Side-chain edits in a nanobody against a putative zinc protease

The target was a putative ATP-dependent zinc protease domain-containing protein from Pseudomonadota.

Target sequence: MADNFFKTTLALAALLSCAACQSGQAVRPAIVPGVEVRMPENKTAKPEPRPVKQPLKVIGEVEPVYFLPMKSPFLSRIDTGAETSSVDADHVVSFERDGEKWVAFNLVNRETGEKHRFEKKIKRQPTVKRINGSEERVVVMMDVRMGEEIVKAEFSLAARDRFNYQGLIGRNILTGRFVVDTSLANALR

Starting nanobody, numbered sequentially along the chain: QVQLVESGGALVQPGGSLRLSCAASGFSVRLNPMRWYRQAPGKEREWVAGIMPIIGVTSYEDSVEGRFTISRDDARNTVYLQMNSLKPEDTAVYYCAARVLLPSRPHREYWGQGTQVTVSS

The predicted pose of the binder on its target:
């Protein structure tokens, strides 16, 4: 089946500053499918926190994600169809600290055997819809490394034992940081 | 049949080095997660090191990082644990473990019988 719908073709037009804007006779540049181009400038999906001349990195549909301070990465599905990210957690125990809600949980790397117990402040508990109802999930902030990028982002704690990958990276991390090429895997280190 | 056979355990002095081997049969060490664990007398078995299939990313328990190195030889279907700067607290039975995915089953963990490492003067 043709699944090119998730190809957010961020094959961004070349970074040519168009000098044609000086004449008032500007013509529209060639349109790349899936990319909205606006003259004189394209503002779609620019990464805001990055310094000068940091092009978006191309990544594949499965990439290693380091949940800091863990030393081995979790192979994670890269999913442009998901708004939020999640990670396989177990022994999830809620508690209170100084009047705030916290959660303790384990991440266990299915591949290396590495285990780490985290304690994190609960950021929120959204209701997650399922085929036969809904459930609440615990969301925490996690520091992750993807290649050279260190990102602090929201992750929901889930049971992913029936999935091939322990992590899922959604748009809360992807937008403005990465372009996904579904023909690739393990492009990051 | 899946088998793991550890070897190389010995008595060594503090500061010494030792190389453990784990010969695997019945599956590929390149294609399946491989790990080392250890169990000291009176303690629970603890994870020491792991190596990811294919890409070969390694990780180590904090107390051994920088001193121990996990590696594998795909041609000999063998995993190694190079142990340098050994300390008395490294004294334990060392176990090789694999997480093997079989076609019609959920993954299974397999263990060797262990090899004794003793670090004392």
């Amino acid at each position: 089946m043709a699944d090119n719908f998730f190809k957010t073709t961020l094959a961004l037009a070349a970074l040519l500053s168009c000098a044609a804007c000086q004449s008032g006779q500007a013509v529209r540049p060639a349109i790349v499918p899936g990319v909205e181009v606006r003259m004189p400038e394209n503002k779609t999906a620019k990464p805001e926190p990055r310094p000068v001349k940091q092009p978006l990195k191309v990544i594949g549909e499965v990439e290693p994600v380091y949940f800091l301070p863990m030393k081995s990465p979790f192979l994670s599905r890269i999913d442009t169809g998901a708004e939020t990210s999640s990670v396989d957690a177990d022994h999830v125990v809620s508690f209170e600290r100084d009047g705030e809600k916290w959660v303790a949980f384990n991440l266990v790397n299915r591949e290396t055997g590495e285990k780490h117990r985290f304690e994190k402040k609960i950021k929120r508990q959204p209701t997650v819809k399922r085929i036969n109802g809904s459930e609440e999930r615990v969301v925490v902030m996690m520091d992750v490394r993807m290649g050279e990028e260190i990102v602090k982002a929201e992750f929901s704690l889930a049971a992913r034992d029936r999935f091939n990958y322990q992590g899922l990276i959604g748009r809360n991390i992807l937008t403005g940081r990465f372009v996904v090429d579904t023909s690739l895997a393990n492009a990051l280190r | 049949q899946v088998q793991l056979v550890e070897s190389g355990g010995a008595l060594v002095q503090p500061g010494g080095s030792l190389r453990l081997s784990c010969a695997a049969s019945g599956f590929s060490v390149r294609l399946n997660p491989m790990r080392w664990y250890r169990q000291a007398p009176g303690k629970e078995r603890e994870w020491v090191a792991g190596i990811m299939p294919i890409i070969g990313v390694t990780s180590y328990e904090d107390s051994v990082e920088g001193r121990f190195t996990i590696s594998r030889d795909d041609a000999r279907n063998t995993v190694y644990l190079q142990m340098n700067s050994l300390k008395p607290e490294d004294t334990a039975v060392y176990y090789c473990a694999a997480r093997v995915l079989l076609p019609s089953r959920p993954h299974r963990e397999y263990w060797g019988q262990g090899t004794q490492v003793t670090v004392s003067s």

All structures and effects on binding described here came from computational prediction, not from laboratory measurement.

1. The first design carried R99→L in the binder's CDR3, where arginine had rested against target R110 despite their like charges. The sequence containing this edit was predicted to bind far more loosely than its parent, the starting sequence. No reliable pose emerged, so contacts could not explain why removing an apparent repulsion hurt.

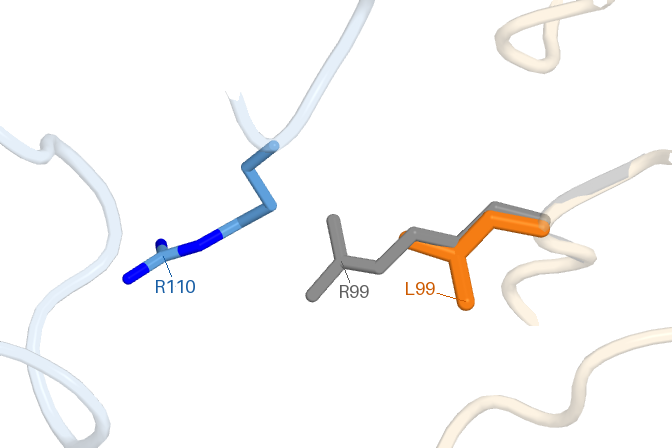
R99→L overlaid on the parent pose near target R110, with the old side chain gray, the new one orange and target residues blue. Throughout, dashed lines are the polar contacts of just the one model drawn; the discussion ignores those that don't recur across predictions.

2. The edit V57→Q replaced a CDR2 valine that lay against target P73. All told, the variant bound much more weakly in the model and was discarded. Its placement was uncertain, but a proline ring probably suited compact, nonpolar valine better than a longer, polar amide.

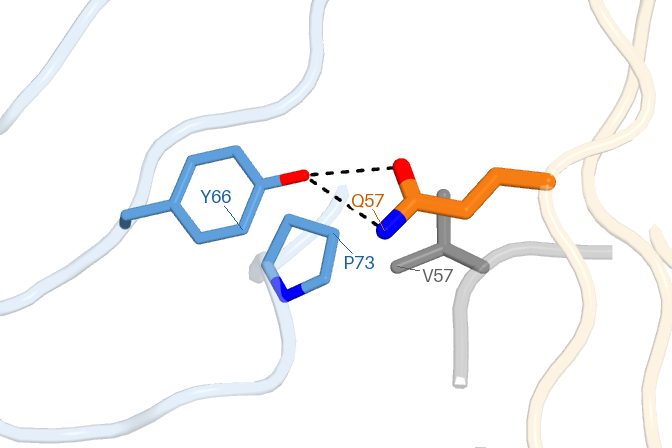
V57→Q beside target Y66 and P73.

3. In CDR2, S59→Y replaced a serine that touched target K71 and hydrogen-bonded to S72, T112 and E114. The variant was one to drop, with worse predicted binding. It had no dependable pose; an aromatic ring may have been too large for the polar niche that serine occupied.

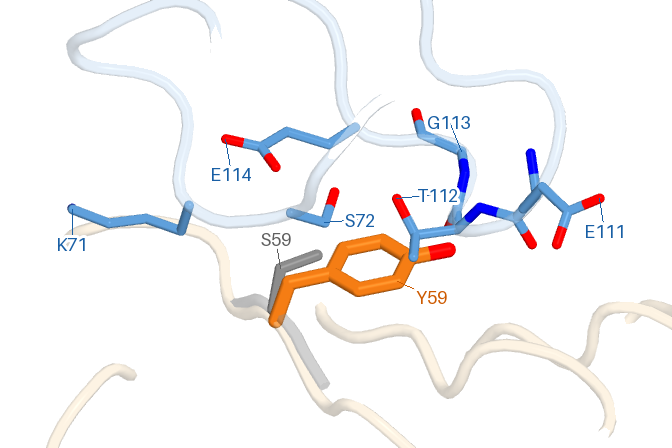
S59→Y overlaid on the parent pose, with target K71, S72, T112 and E114.

4. The edit P33→K changed a CDR1 proline that sat against target E111. It seemed to leave predicted affinity far lower, and proline stayed. The model could not place this variant securely. Although lysine can pair with glutamate, proline's compact shape or rigid backbone probably mattered more.

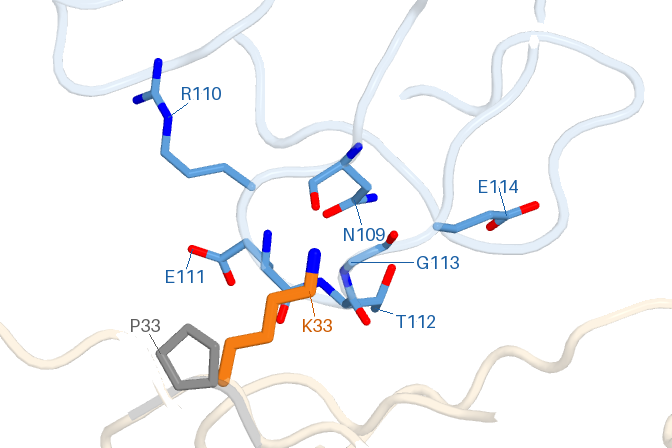
P33→K overlaid on the parent pose, with target N109 through E114.

5. In CDR2, G50→Y added a ring where glycine had only grazed target T112. The sequence containing it was computed to bind far more loosely and was set aside. No trustworthy pose resulted, plausibly because there was little room for a side chain so near the target.

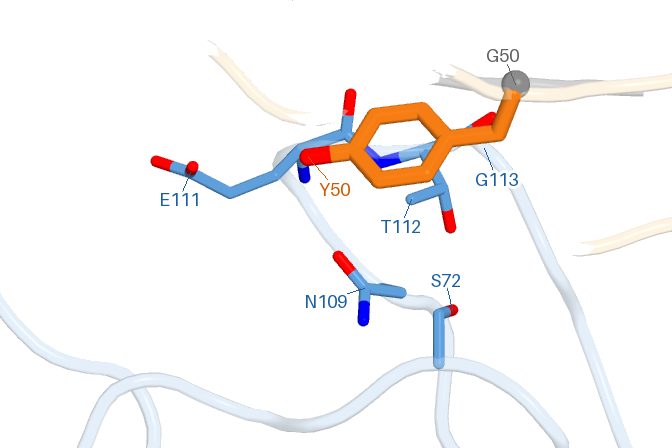
G50→Y overlaid on the parent pose, with target S72, E111, T112 and G113.

6. The edit P106→E altered a CDR3 proline with no lasting target contact. All told, the variant was predicted to bind much more strongly, and it became the parent sequence. E106 made no lasting contact either, although binder framework residue E65 now nestled against target K71, its salt-bridge partner at the start. That hardly explained so large a gain; a change in loop conformation or overall charge may have contributed.

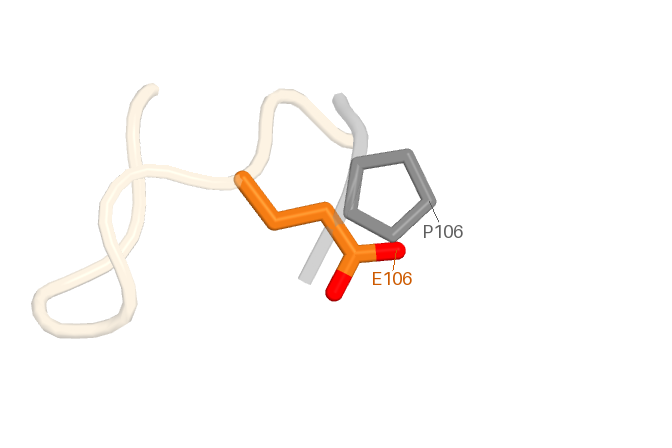
P106→E, with no target residue near enough to be drawn.

7. In CDR2, I55→W enlarged a residue that had no consistent contact with the target. This variant was dropped, as its modelled binding was far worse than that of the parent sequence. W55 hydrogen-bonded to the backbone of target A187 and leaned on R189, while the pose shifted and other contacts formed with target E111, Y165 and N186. Binder R35, however, lost its hold on target R110, T112 and G113, suggesting that the bulky ring was accommodated at the expense of more valuable contacts.

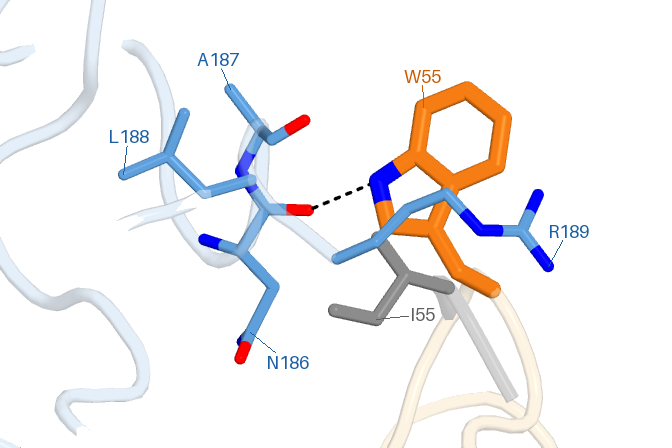
I55→W with the parent binder overlaid on the new pose, beside target N186 through R189.

8. The edit R35→N shortened a CDR1 residue that hydrogen-bonded to the backbone of target R110 and touched T112 and G113. It appeared to leave computed affinity far lower and was not retained. The pose was unresolved, but asparagine was probably too short to reach that backbone.

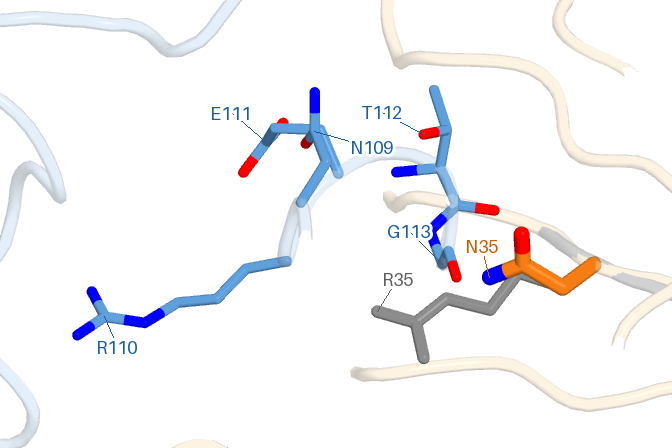
R35→N overlaid on the parent pose, with target N109 through G113.

9. In CDR3, R99→W put an indole in place of the arginine lying against target R110. The sequence containing it was expected to bind more loosely, so arginine remained. W99 only brushed R110, suggesting that the rigid ring could not follow that side chain as closely as flexible arginine had.

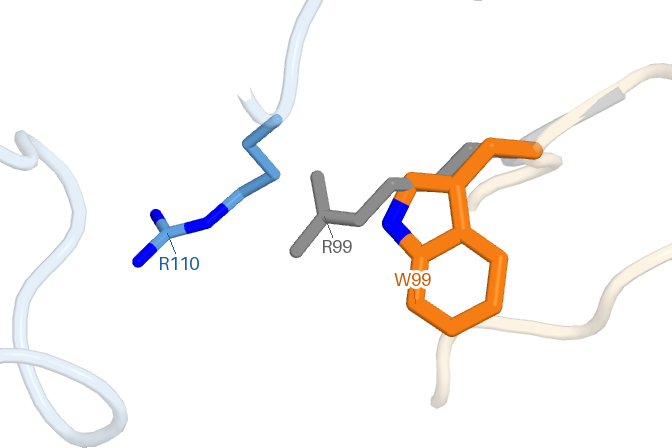
R99→W beside target R110.

10. The edit I55→M placed an unbranched side chain at a CDR2 position that lacked a steady partner. All told, the variant bound about the same in the prediction, and the parent sequence stood. M55 touched target P64, while binder E65 lost its packing against target K71. These small changes may have offset each other, or mattered little.

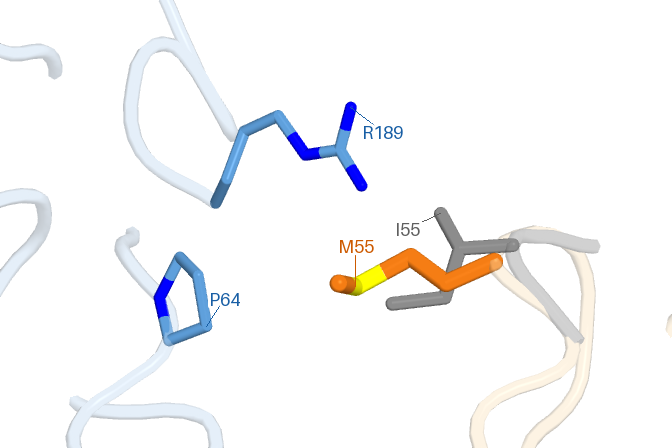
I55→M with target P64 and R189.

11. In CDR1, R35→Q substituted a neutral amide for the arginine that contacted the target's R110 backbone, T112 and G113. The variant was a keeper, with better predicted binding, and became the parent sequence. Q35 hydrogen-bonded to the backbones of both target R110 and E111 and still touched T112. Binder I55 gained contact with target N186, while binder S59 and E65 stopped packing against target K71. Glutamine, one carbon longer than asparagine, probably had the reach to engage this loop without bringing a positive charge near R110.

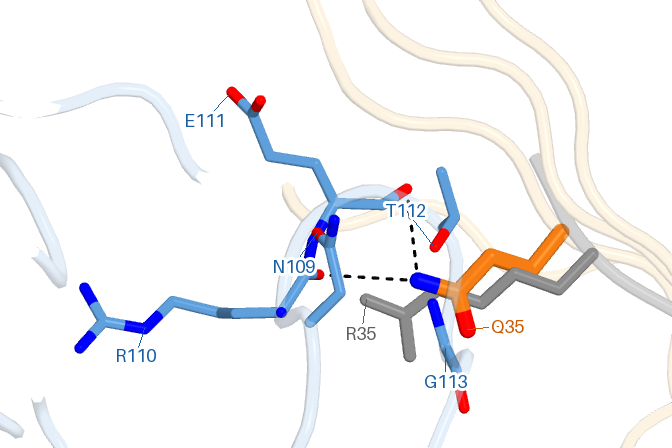
R35→Q beside target N109 through G113.

12. The edit R99→Y exchanged the CDR3 arginine alongside target R110 for tyrosine. It seemed to leave modelled affinity far below that of the parent sequence and was rejected. No convincing pose was found. With leucine and tryptophan also unfavorable, the position apparently needed arginine's reach, flexibility or charge, though the contacts did not reveal which.

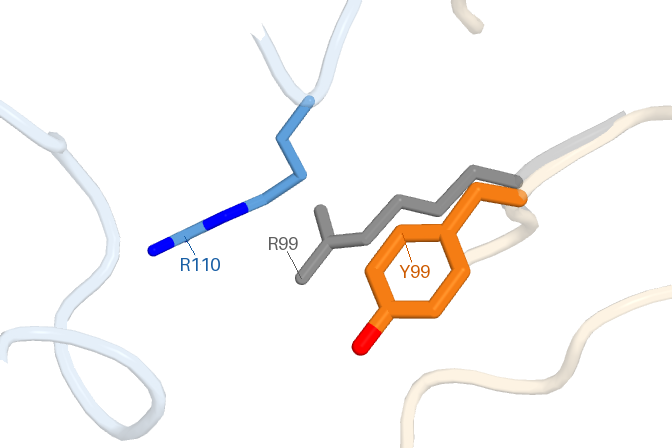
R99→Y overlaid on the parent pose, near target R110.

13. In CDR1, P33→R replaced the proline resting on target E111. The sequence containing this edit was predicted to bind far more loosely and was not carried forward. As with lysine, no settled pose emerged, supporting the inference that a long, positive side chain could not stand in for proline's shape.

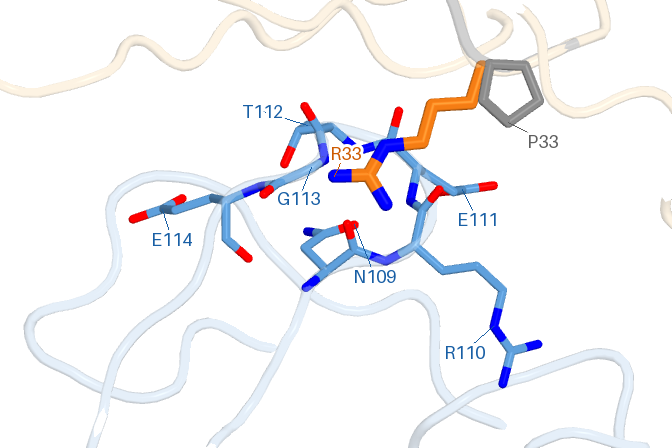
P33→R overlaid on the parent pose, with target N109 through E114.

14. The edit M52→T shortened a CDR2 methionine that spanned target P73, L75, E111 and T112. All told, the variant was computed to bind much more weakly, and methionine stayed. Its position on the target was uncertain. Short, branched threonine probably could not bridge the nonpolar P73 and L75 patch and the neighboring loop.

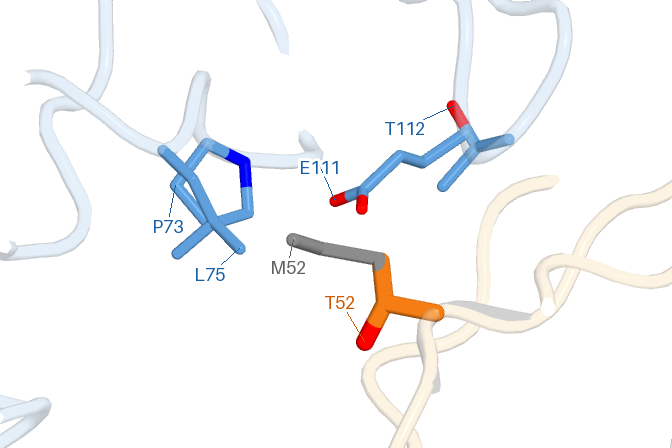
M52→T overlaid on the parent pose, with target P73, L75, E111 and T112.

15. In CDR2, S59→R replaced a serine that, in this parent sequence, hydrogen-bonded to target S72 and T112 and touched E114. The variant was one to drop, with far worse expected binding. It adopted a different pose, in which R59 formed a salt bridge with target E111 and lay against F163. Like tyrosine, arginine probably did not fit serine's niche, and the new charge pair did not appear to compensate.

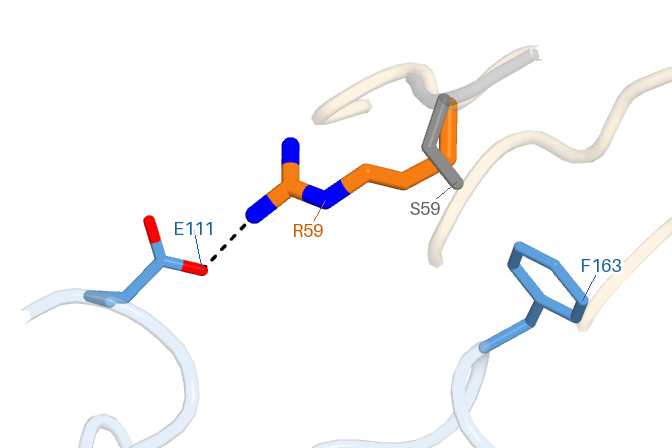
S59→R with the parent binder overlaid on the new pose, beside target E111 and F163.

16. The edit P53→A changed a CDR2 proline that pressed against target E111. It appeared to leave predicted affinity higher and was kept. The backbone of A53 hydrogen-bonded to E111, and binder Q35 gained packing against the same glutamate. Proline lacks a backbone NH, so alanine likely helped by supplying that donor while staying small.

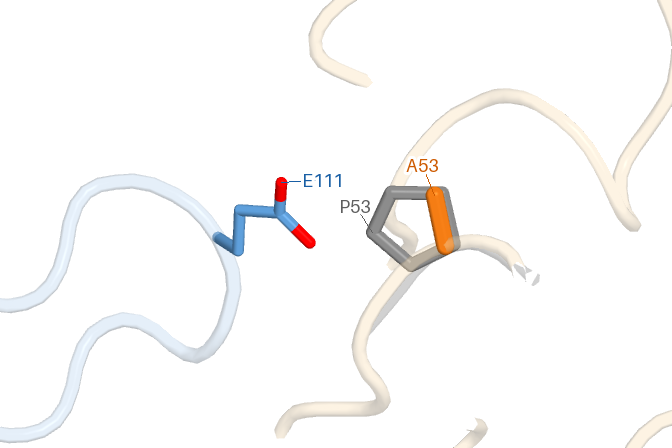
P53→A beside target E111.

The best design of the series combined P106→E, R35→Q and P53→A. It was predicted to bind far better than the starting sequence, and its interface was modelled with confidence.

Final sequence: QVQLVESGGALVQPGGSLRLSCAASGFSVRLNPMQWYRQAPGKEREWVAGIMAIIGVTSYEDSVEGRFTISRDDARNTVYLQMNSLKPEDTAVYYCAARVLLPSREHREYWGQGTQVTVSS

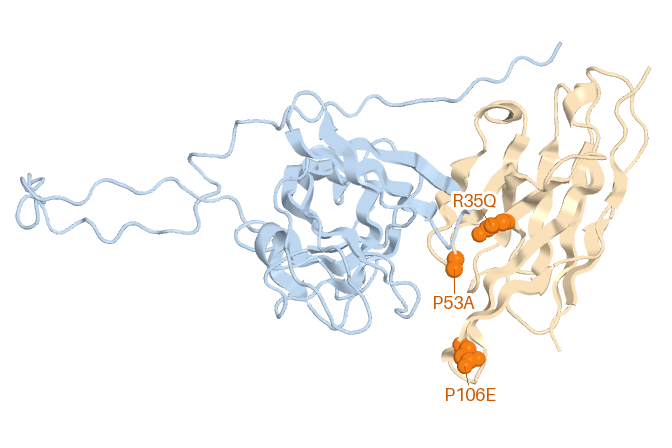
The final complex, with the target pale blue, the binder pale orange and the side chains changed by R35→Q, P53→A and P106→E as orange spheres.

The predictions favored a binder that gripped target R110 through E114 with well-placed hydrogen bonds and covered target P73 and L75 with nonpolar side chains. On the binder, the hydrogen bonds came from a sufficiently long amide at Q35, a free backbone NH at A53 and a small hydroxyl at S59. Framework W47, which was never varied, also bonded to the backbone of target T112 and covered T112 through E114. Packing favored the binder's compact P33, long and flexible M52 and small, nonpolar V57, with G50 apparently leaving room. In CDR3, arginine was preferred at 99 and glutamate over proline at 106, for reasons the contacts left unclear.

The predictions argued against bulky replacements at binder positions 50 and 59, tryptophan at 55, short side chains at 35 and 52, glutamine at 57, and leucine or aromatic rings at 99. They also disfavored long, positive side chains at 33 and 59, even with target glutamates close by.